Mutational analysis of a minibinder against a CENP-V/GFA domain protein

The starting design was an 80-residue helical minibinder modelled against a CENP-V/GFA domain-containing protein from Pseudomonadota. Structures and outcomes alike were computed, not measured, so each ranking is only a prediction of binding.

Target sequence: MITGKCYCGAISYELQSAPVKSGICTCQDCQRLTGGTAWPFMAVLKEALLIHGTVKEFTRSAASGKHIHVGFCDTCGSTVFGRPERWPHLTIVGASSLDDKSLFYPEVQVWSSEAPEWMPFLSAVPQFDKDAS

Starting binder sequence: QDDDEDRGVLALMGNTRVAARVERLLRERGLPLSHKDVLFVLIANRMQEGGKSADEVLDELERMSADELRALINDVYSPN

Modelled complex:
């Protein structure tokens, strides 16, 4: 039903259930890692993500002090997912890799305080300077 | 005992008693039932971090106001 792939197609995936949560993150780390000014994300249950192909990973520190394991394609460089230690039951998939991006329905924007001043805010969803807690 | 409640979110979703408590909590706080899966993730996470049962976590959540609970729900996954 919901499918996506990296730029070159060497990595592809299927979501076996709807995302638990979808949103936009504009933190500085997401901007640097993905090369965009926003990262549209889908938080999915770890078991709901079926991945085909070989994913390379590296580990980064999050603002919480916990680690995030970032999955990417080492052929084309596309970031595919993050696996945060703070939320061990979730895998966070970048919605930019969806085959049908109309299936993405962001519900929240987090880290809006770090968005570039020239970037418009996503209207009609809650905005948070940082995490929503 | 033999079964471990921290086997994951799917086990919580399949537990009829826990699911009924989650749905009741959302309804009583005027929050959408579409947030149900987020609450299962929150419960699983707090069980794992705190060594708590699902009922203990639900007791904690049931003491929160609608505003407090909404803030927790919105905090589930932040990339940073």
């Amino acid at each position: 039903m919901i499918t996506g792939k990296c730029y070159c197609g060497a990595i592809s995936y299927e979501l076996q259930s709807a995302p638990v949560k979808s949103g936009i993150c504009t933190c500085q780390d997401c901007q640097r890692l993905t090369g965009g000014t926003a990262w549209p994300f889908m938080a999915v249950l770890k078991e709901a993500l079926l991945i085909h192909g070989t994913v390379k990973e590296f580990t980064r520190s999050a603002a919480s002090g916990k680690h995030i394991h970032v999955g990417f394609c080492d052929t084309c460089g596309s970031t595919v997912f993050g696996r945060p230690e703070r939320w061990p039951h979730l895998t966070i998939v970048g919605a930019s890799s969806l085959d049908d991006k109309s299936l993405f329905y962001p519900e929240v924007q987090v880290w809006s305080s770090e968005a570039p001043e020239w970037m418009p805010f996503l209207s009609a969803v809650p905005q948070f300077d940082k995490d929503a807690s | 005992q033999d079964d471990d409640e921290d086997r994951g979110v799917l086990a919580l979703m399949g537990n009829t008693r826990v699911a009924a408590r989650v749905e009741r909590l959302l309804r009583e706080r005027g929050l959408p039932l579409s947030h149900k899966d987020v609450l299962f993730v929150l419960i699983a996470n707090r069980m794992q971090e705190g060594g708590k049962s699902a009922d203990e976590v639900l007791d904690e959540l049931e003491r929160m106001s609608a505003d407090e609970l909404r803030a927790l729900i919105n905090d589930v996954y932040s990339p940073n």

Binder helix 2 touched the target at L45, E47 and H89. Helix 4 lay across target V20, W87, H89 and L90, while helix 6 placed Y77 among target F41, A43, P84, W87 and I92. The binder's tail ran on toward target C25, C30, W39 and D131. Each mutant was built from, and compared with, the best design so far, called the reference, which was initially the starting design.

1. The mutant D37A, Y77F ranked level with the reference and was not kept. Binder A37 touched target V20 as the aspartate had, suggesting that this contact needed no charge. Lacking the hydroxyl, binder F77 retained target A43 and W87 but exchanged F41, P84 and I92 for V20, K21 and L90. Either aromatic ring appeared acceptable in this largely nonpolar region.

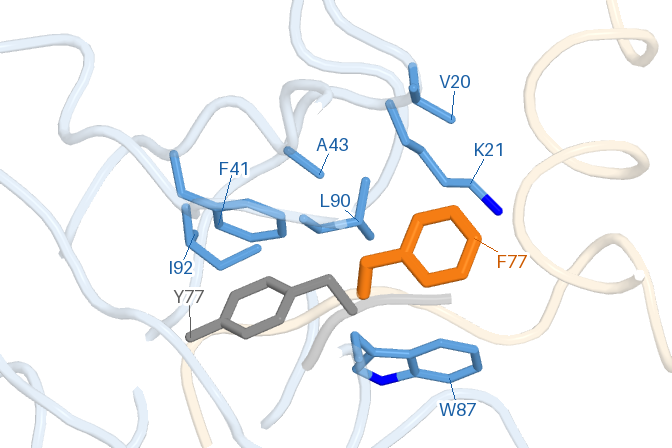
Y77F with target V20, K21, F41, W87 and L90; in close-ups the old side chain is gray, the new one orange and target residues blue. These views use one predicted model apiece and draw its polar contacts as dashes; the text follows the consensus of the predictions, so the two can differ.

2. Together, L10V, L42V and V76E ranked lower, and the binder could not be placed reliably. In the reference, binder L10 touched target E47, L42 had no persistent partner, and V76 rested against target W87. Shortening the leucines or putting a charge beside the tryptophan could each have been costly.

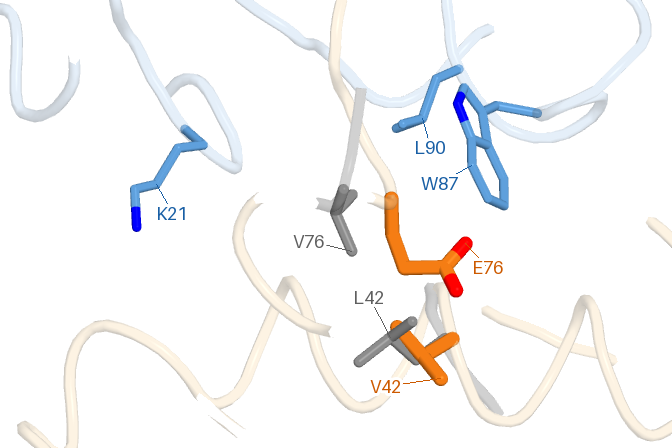
V76E and L42V with target K21, W87 and L90.

3. A far lower ranking followed M13D and L42Y, again without a dependable pose. Binder M13 had only grazed target L45, and L42 had no lasting target contact, so the contacts do not explain so large a fall. An aspartate or a bulky ring may have disturbed the binder's own helices.

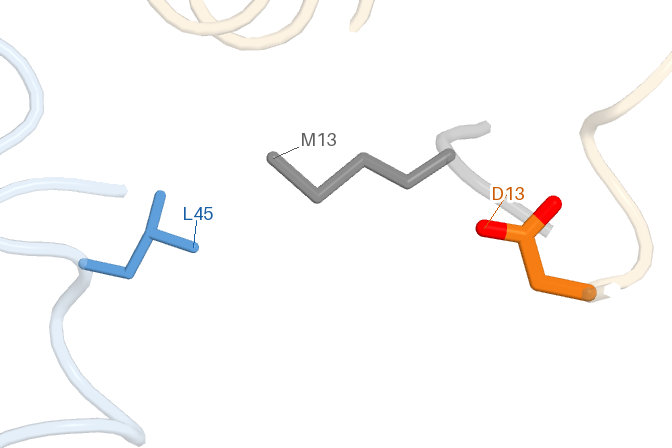
M13D superimposed on the reference pose, with target L45.

4. The mutant N45T, Y77R ranked lower. Binder T45 kept the asparagine's contact with target W87. Binder R77, however, left the pocket of target F41, A43, P84, W87 and I92 to form a salt bridge with target D131, and binder L10 lost target E47. The ion pair probably repaid too little for the lost aromatic packing.

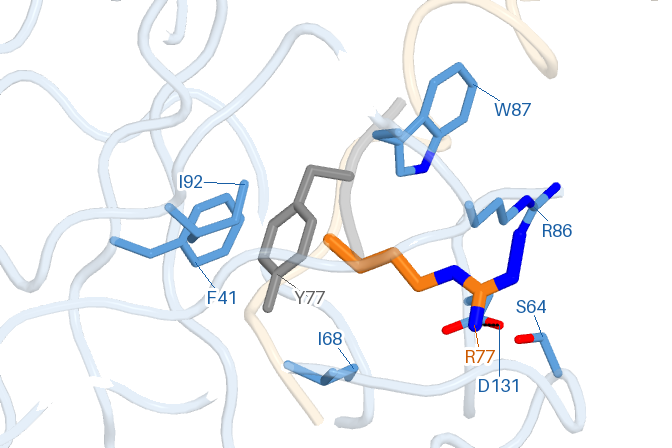
Y77R with target F41, W87, I92 and D131.

5. With V76L and P79N, the design ranked lower. Binder L76 reached target W87 and L90 but lacked the valine's backbone hydrogen bond to target K21. Binder P79 had nestled against target C25, C30, W39 and F41, whereas N79 found no stable partner, suggesting that a polar amide suited this hydrophobic patch poorly. The salt bridge from binder E49 to target K66 also disappeared.

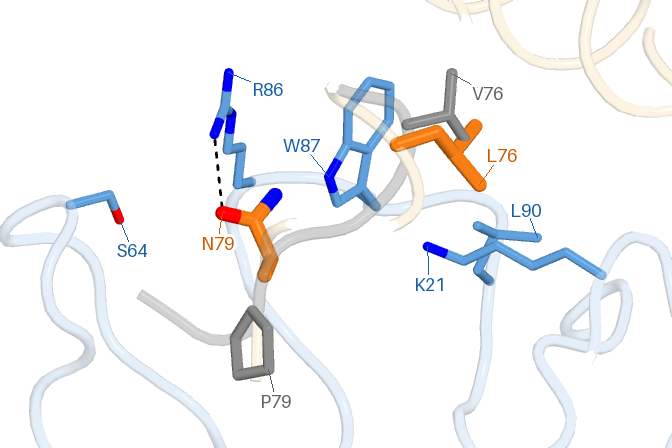
P79N and V76L with target K21, R86, W87 and L90, the old binder superimposed on the new pose.

6. Combining V41W with N45I ranked far lower and left the binding mode uncertain. Binder V41 had fitted against target V20 and L90, and N45 against target W87, a helical turn away. A tryptophan may have been too large for this close approach, although the isoleucine's share could not be separated.

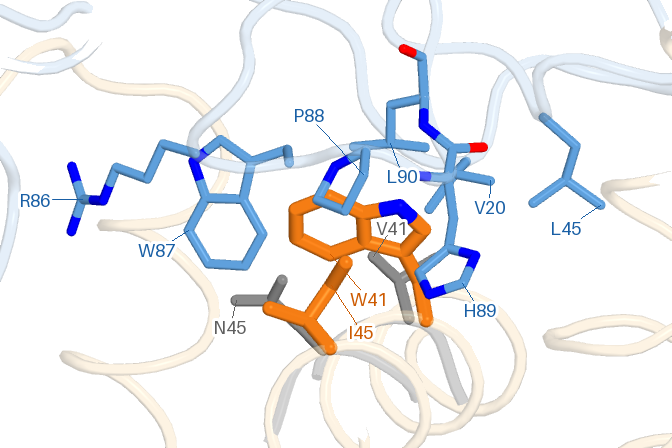
V41W and N45I superimposed on the reference pose, with target V20, W87, H89 and L90.

7. M13G with V76A ranked lower, and no convincing complex emerged. Both mutations removed nonpolar bulk, the first near target L45 and the second against target W87. Glycine also tends to destabilize helices, so either thinner packing or a looser binder helix 2 could have been responsible.

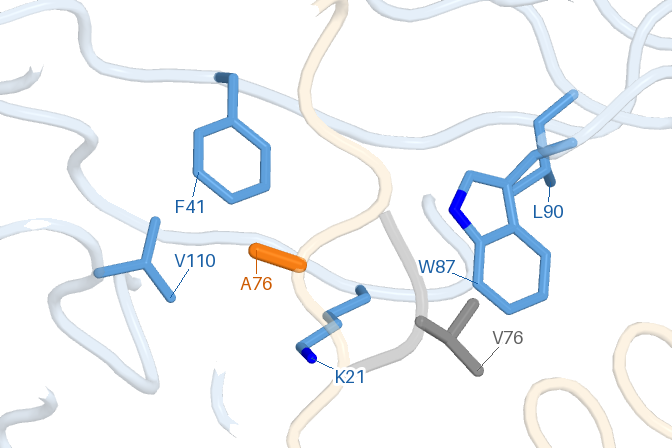
V76A superimposed on the reference pose, with target K21, W87 and L90.

8. The mutant S78N, P79I ranked higher and became the reference. Binder S78 had hydrogen-bonded to target W111 and D131. N78 instead lay against target D131 and A132, bonding to the backbone of A132 and, through its own backbone, to target R86 and W87. Binder I79 kept target W39 and F41 and exchanged the cysteines for I92. Elsewhere, binder H35 gained a hydrogen bond to target K21, while Y77 lost target F41. Replacing proline plausibly freed the tail to settle differently while remaining hydrophobic, but neither mutation was tested alone.

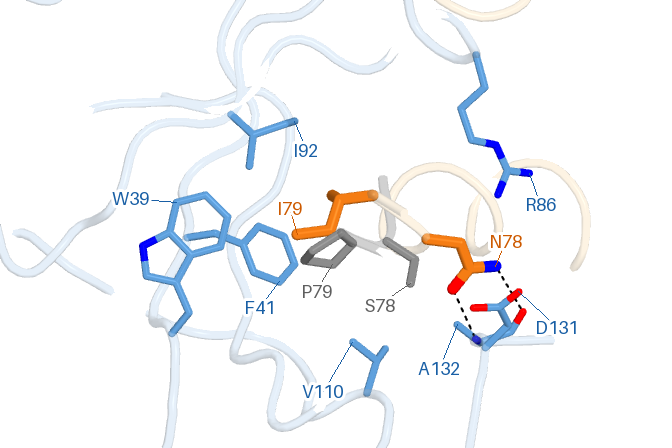
P79I and S78N with target W39, F41, R86, I92, D131 and A132.

9. The pair V9P, L10R ranked higher and was carried forward. Binder P9 touched target L45 and H89 as valine had, and R10 took over the leucine's contact with target E47. Binder N45 gained target P88. A positive side chain may complement that glutamate, and proline can suit the start of a helix, but no salt bridge appeared and the contacts leave the gain largely unexplained.

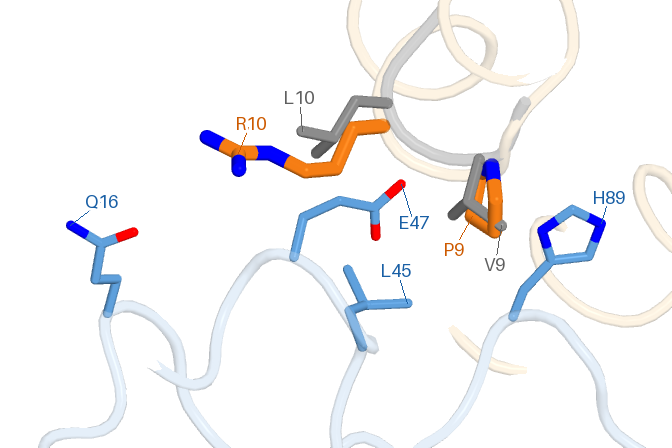
V9P and L10R with target Q16, L45, E47 and H89.

10. Introducing R10I and D75T gave a far lower ranking and no trustworthy pose. Binder R10 had lain against target E47, while D75 formed a salt bridge with target R86 and touched W87. Because uncharged leucine had served earlier at position 10, losing the acid at 75 was the more suggestive cause, though isoleucine's branched shape might also have mattered.

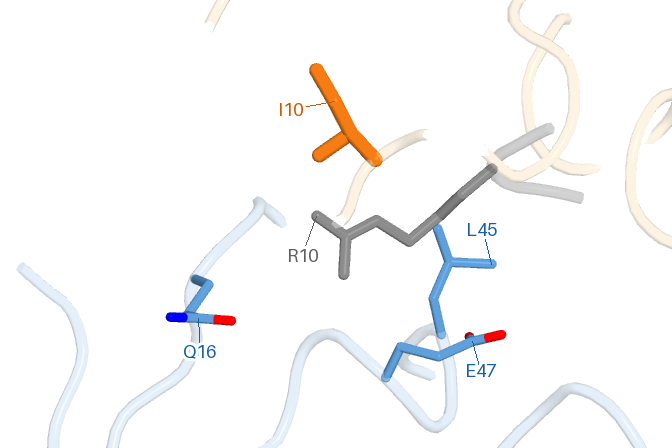
R10I superimposed on the reference pose, with target Q16, L45 and E47.

11. The ranking was essentially unchanged by N45T and L72A, and the reference stood. Binder N45 had hydrogen-bonded to the backbone of target R86 and touched P88, whereas T45 leaned on target W87, apparently an even trade. Binder position 72 made no regular target contact in either form. This tolerance of threonine pointed to Y77R as the likelier liability in mutant 4.

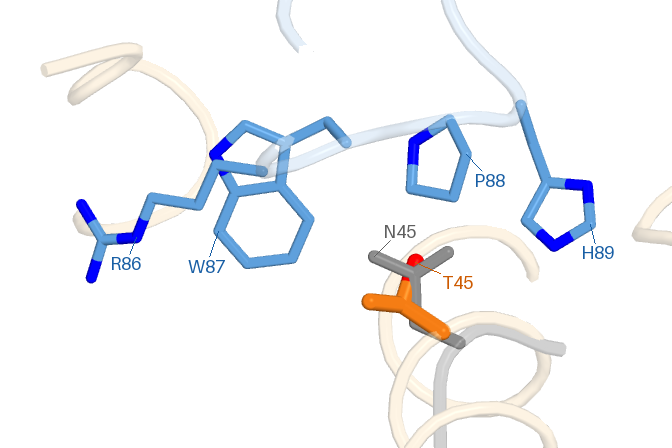
N45T with target R86, W87, P88 and H89.

12. The mutant R7S, E60D ranked about the same and was set aside. Neither binder position, in helices 1 and 5 respectively, engaged the target consistently before or after, which fitted the lack of effect.

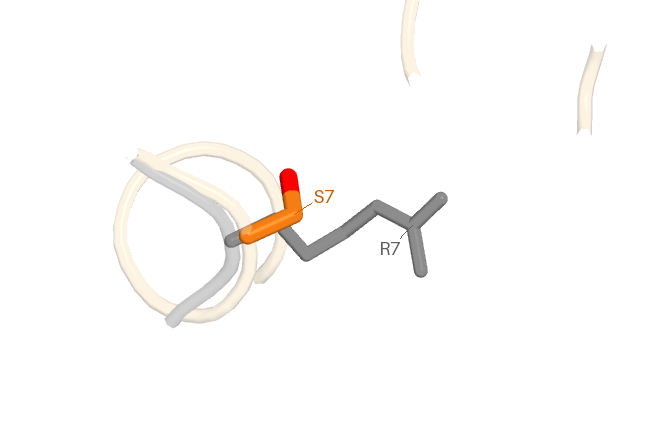
R7S, with no target residue close enough to be drawn.

13. The triple mutant M13E, N45E, Y77F ranked lower. Binder M13 had by now settled against target L45, a contact that E13 gave up. Binder E45 lay against target W87, P88 and H89 without the asparagine's hydrogen bond, and Q48 lost its bond to target H89. Binder F77 stayed against target K21, E107 and V108 and added F41, but could not reproduce the tyrosine's hydrogen bond to E107. Phenylalanine had been tolerated in mutant 1, although with different neighbours, so both this lost bond and the new charges remained possible causes.

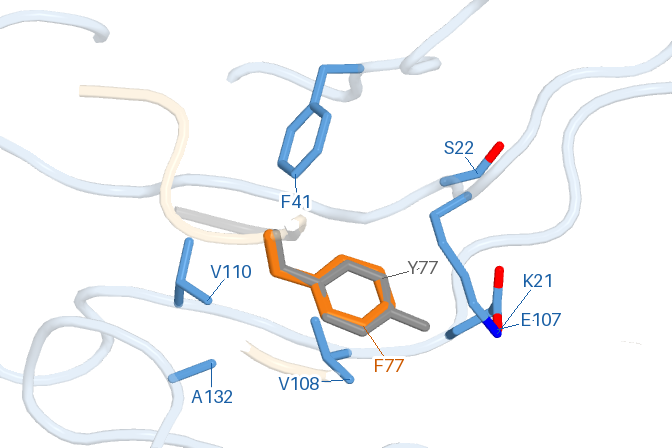
Y77F with target K21, F41, E107 and V108.

14. The combination V38T, N45T, E49Q ranked higher and replaced the reference. Binder T38 kept target K21 but released V20, which binder V41 picked up. Binder T45 again rested on target W87, and Q48 gained target P88. Binder E49 had only brushed target K66, while Q49 also lightly touched target E85, R86 and P88; a neutral amide may sit more easily near that glutamate. Since N45T had brought no gain in mutant 11, the benefit probably involved the other mutations.

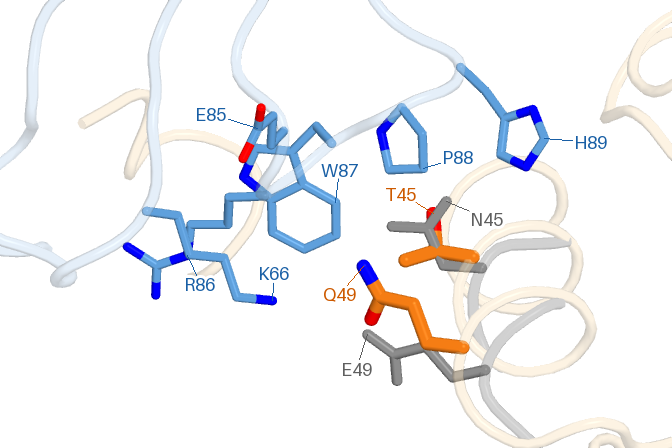
N45T and E49Q with target K66, E85, R86, W87 and P88.

15. A lower ranking resulted from D4E, N78S and N80Q. Binder D4 had no regular partner, whereas E4 reached target H89 but brought its negative charge close to target E47. Binder S78 preserved the asparagine's hydrogen bonds yet lost its packing against target A132. Binder Q80 still bonded to target R60, S64 and R86, but exchanged I68 for C27. Charge repulsion and a poorer fit of the tail were both plausible.

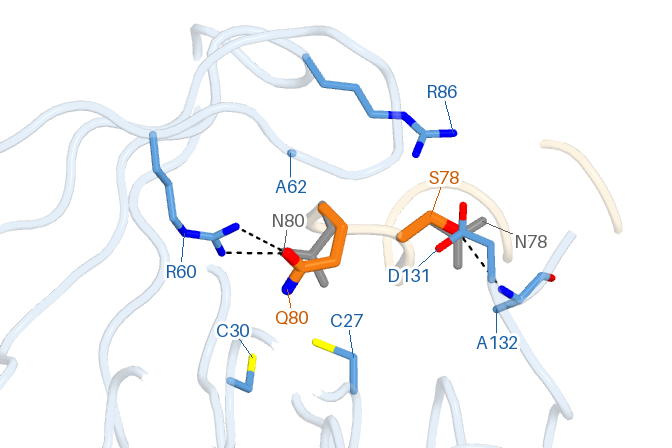
N80Q and N78S with target C27, R60, R86, D131 and A132.

16. R7S with A44G ranked lower. Binder position 7 remained out of contact. Binder G44 kept the backbone hydrogen bond to target H89 but lost the alanine's packing against it, and the binder's N74 and N78 lost hydrogen bonds to the target's C-terminus. As R7S had seemed harmless in mutant 12, the glycine was the likelier cause, removing a methyl group and perhaps loosening helix 4.

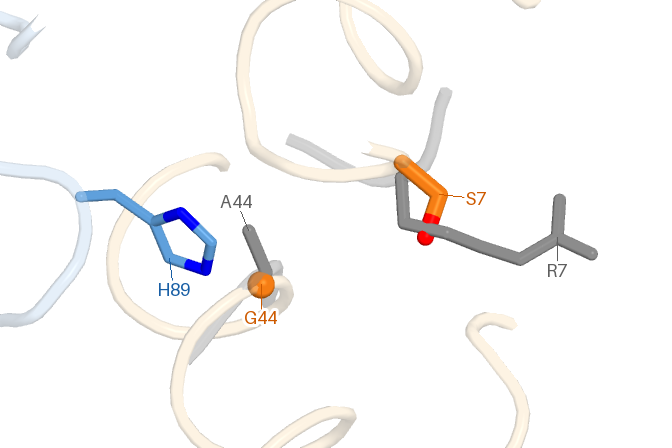
A44G and R7S with target H89.

17. The mutant D4E, A44G, N80Q ranked lower. Binder E4, unlike the aspartate, formed a salt bridge with target K46, but it again approached E47. Binder G44 once more lost the packing against target H89, and Q80 traded target I68 for C27 and lost its bond to R86. The new ion pair evidently did not offset the other changes.

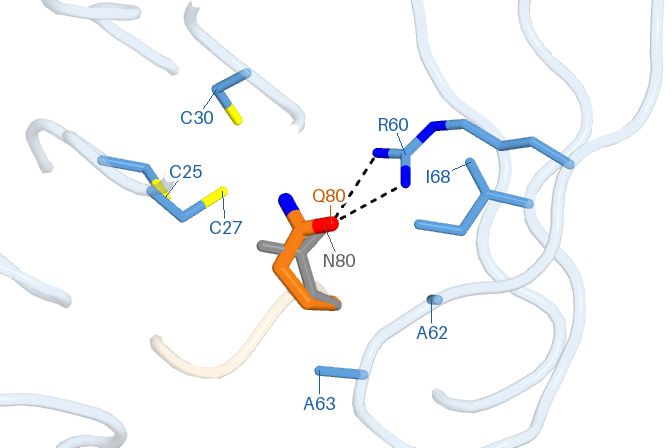
N80Q with target C25, C27, R60, A62 and I68.

18. With R10H, M13V and D75E, the design ranked far lower and its placement became unreliable. The mutations altered the binder's contacts with target E47, L45 and R86, respectively. Histidine and valine offered less reach than the residues they replaced, while glutamate kept the charge but lengthened the side chain. Geometry may therefore have mattered as well as charge, though no single cause was isolated.

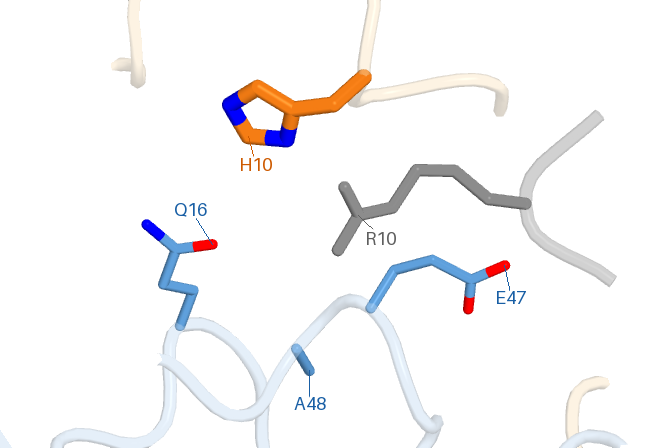
R10H superimposed on the reference pose, with target Q16, E47 and A48.

The best design was mutant 14, which carried V9P, L10R, V38T, N45T, E49Q, S78N and P79I. It ranked far higher than the starting design, and its interface was predicted with confidence.

Final binder sequence: QDDDEDRGPRALMGNTRVAARVERLLRERGLPLSHKDTLFVLIATRMQQGGKSADEVLDELERMSADELRALINDVYNIN

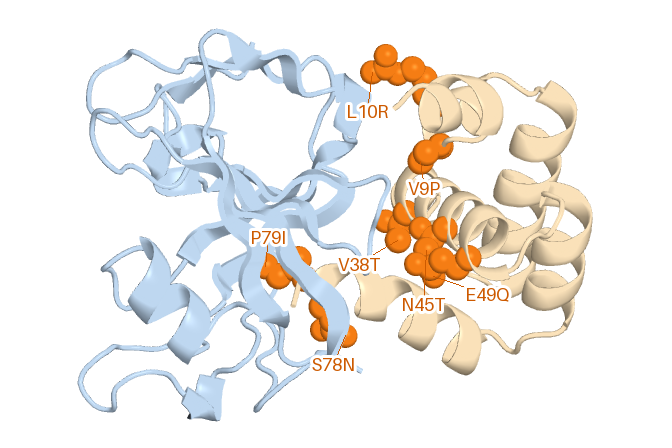
The final complex, with the target pale blue, the binder pale orange and side chains that differ from the start as orange spheres.

The predictions favored a binder that enclosed the target's R86 to L90 segment between helix 4, helix 6 and the tail. On helix 4, this meant compact side chains: V41 against target V20 and L90, A44 against H89, and threonine or asparagine at 45 beside W87, with Q48 hydrogen-bonding to H89. Helix 6 did best with D75 paired to target R86, V76 against W87, and an aromatic residue at 77, finally a tyrosine bonded to target E107. In the tail, the preferred arrangement was hydrophobic I79 against target W39, F41 and I92, flanked by hydrogen-bonding asparagines. On helix 2, P9 and M13 covered target L45, and R10 met E47.

The predictions disfavored designs with great bulk at binder position 41, glycine at 44, arginine at 77, a polar residue at 79, or a longer acid at 4 near target E47. Every mutant that replaced binder M13, D75, V76 or N80 also ranked lower. Because mutations always came in combination, these preferences are inferences about individual positions within modelled complexes.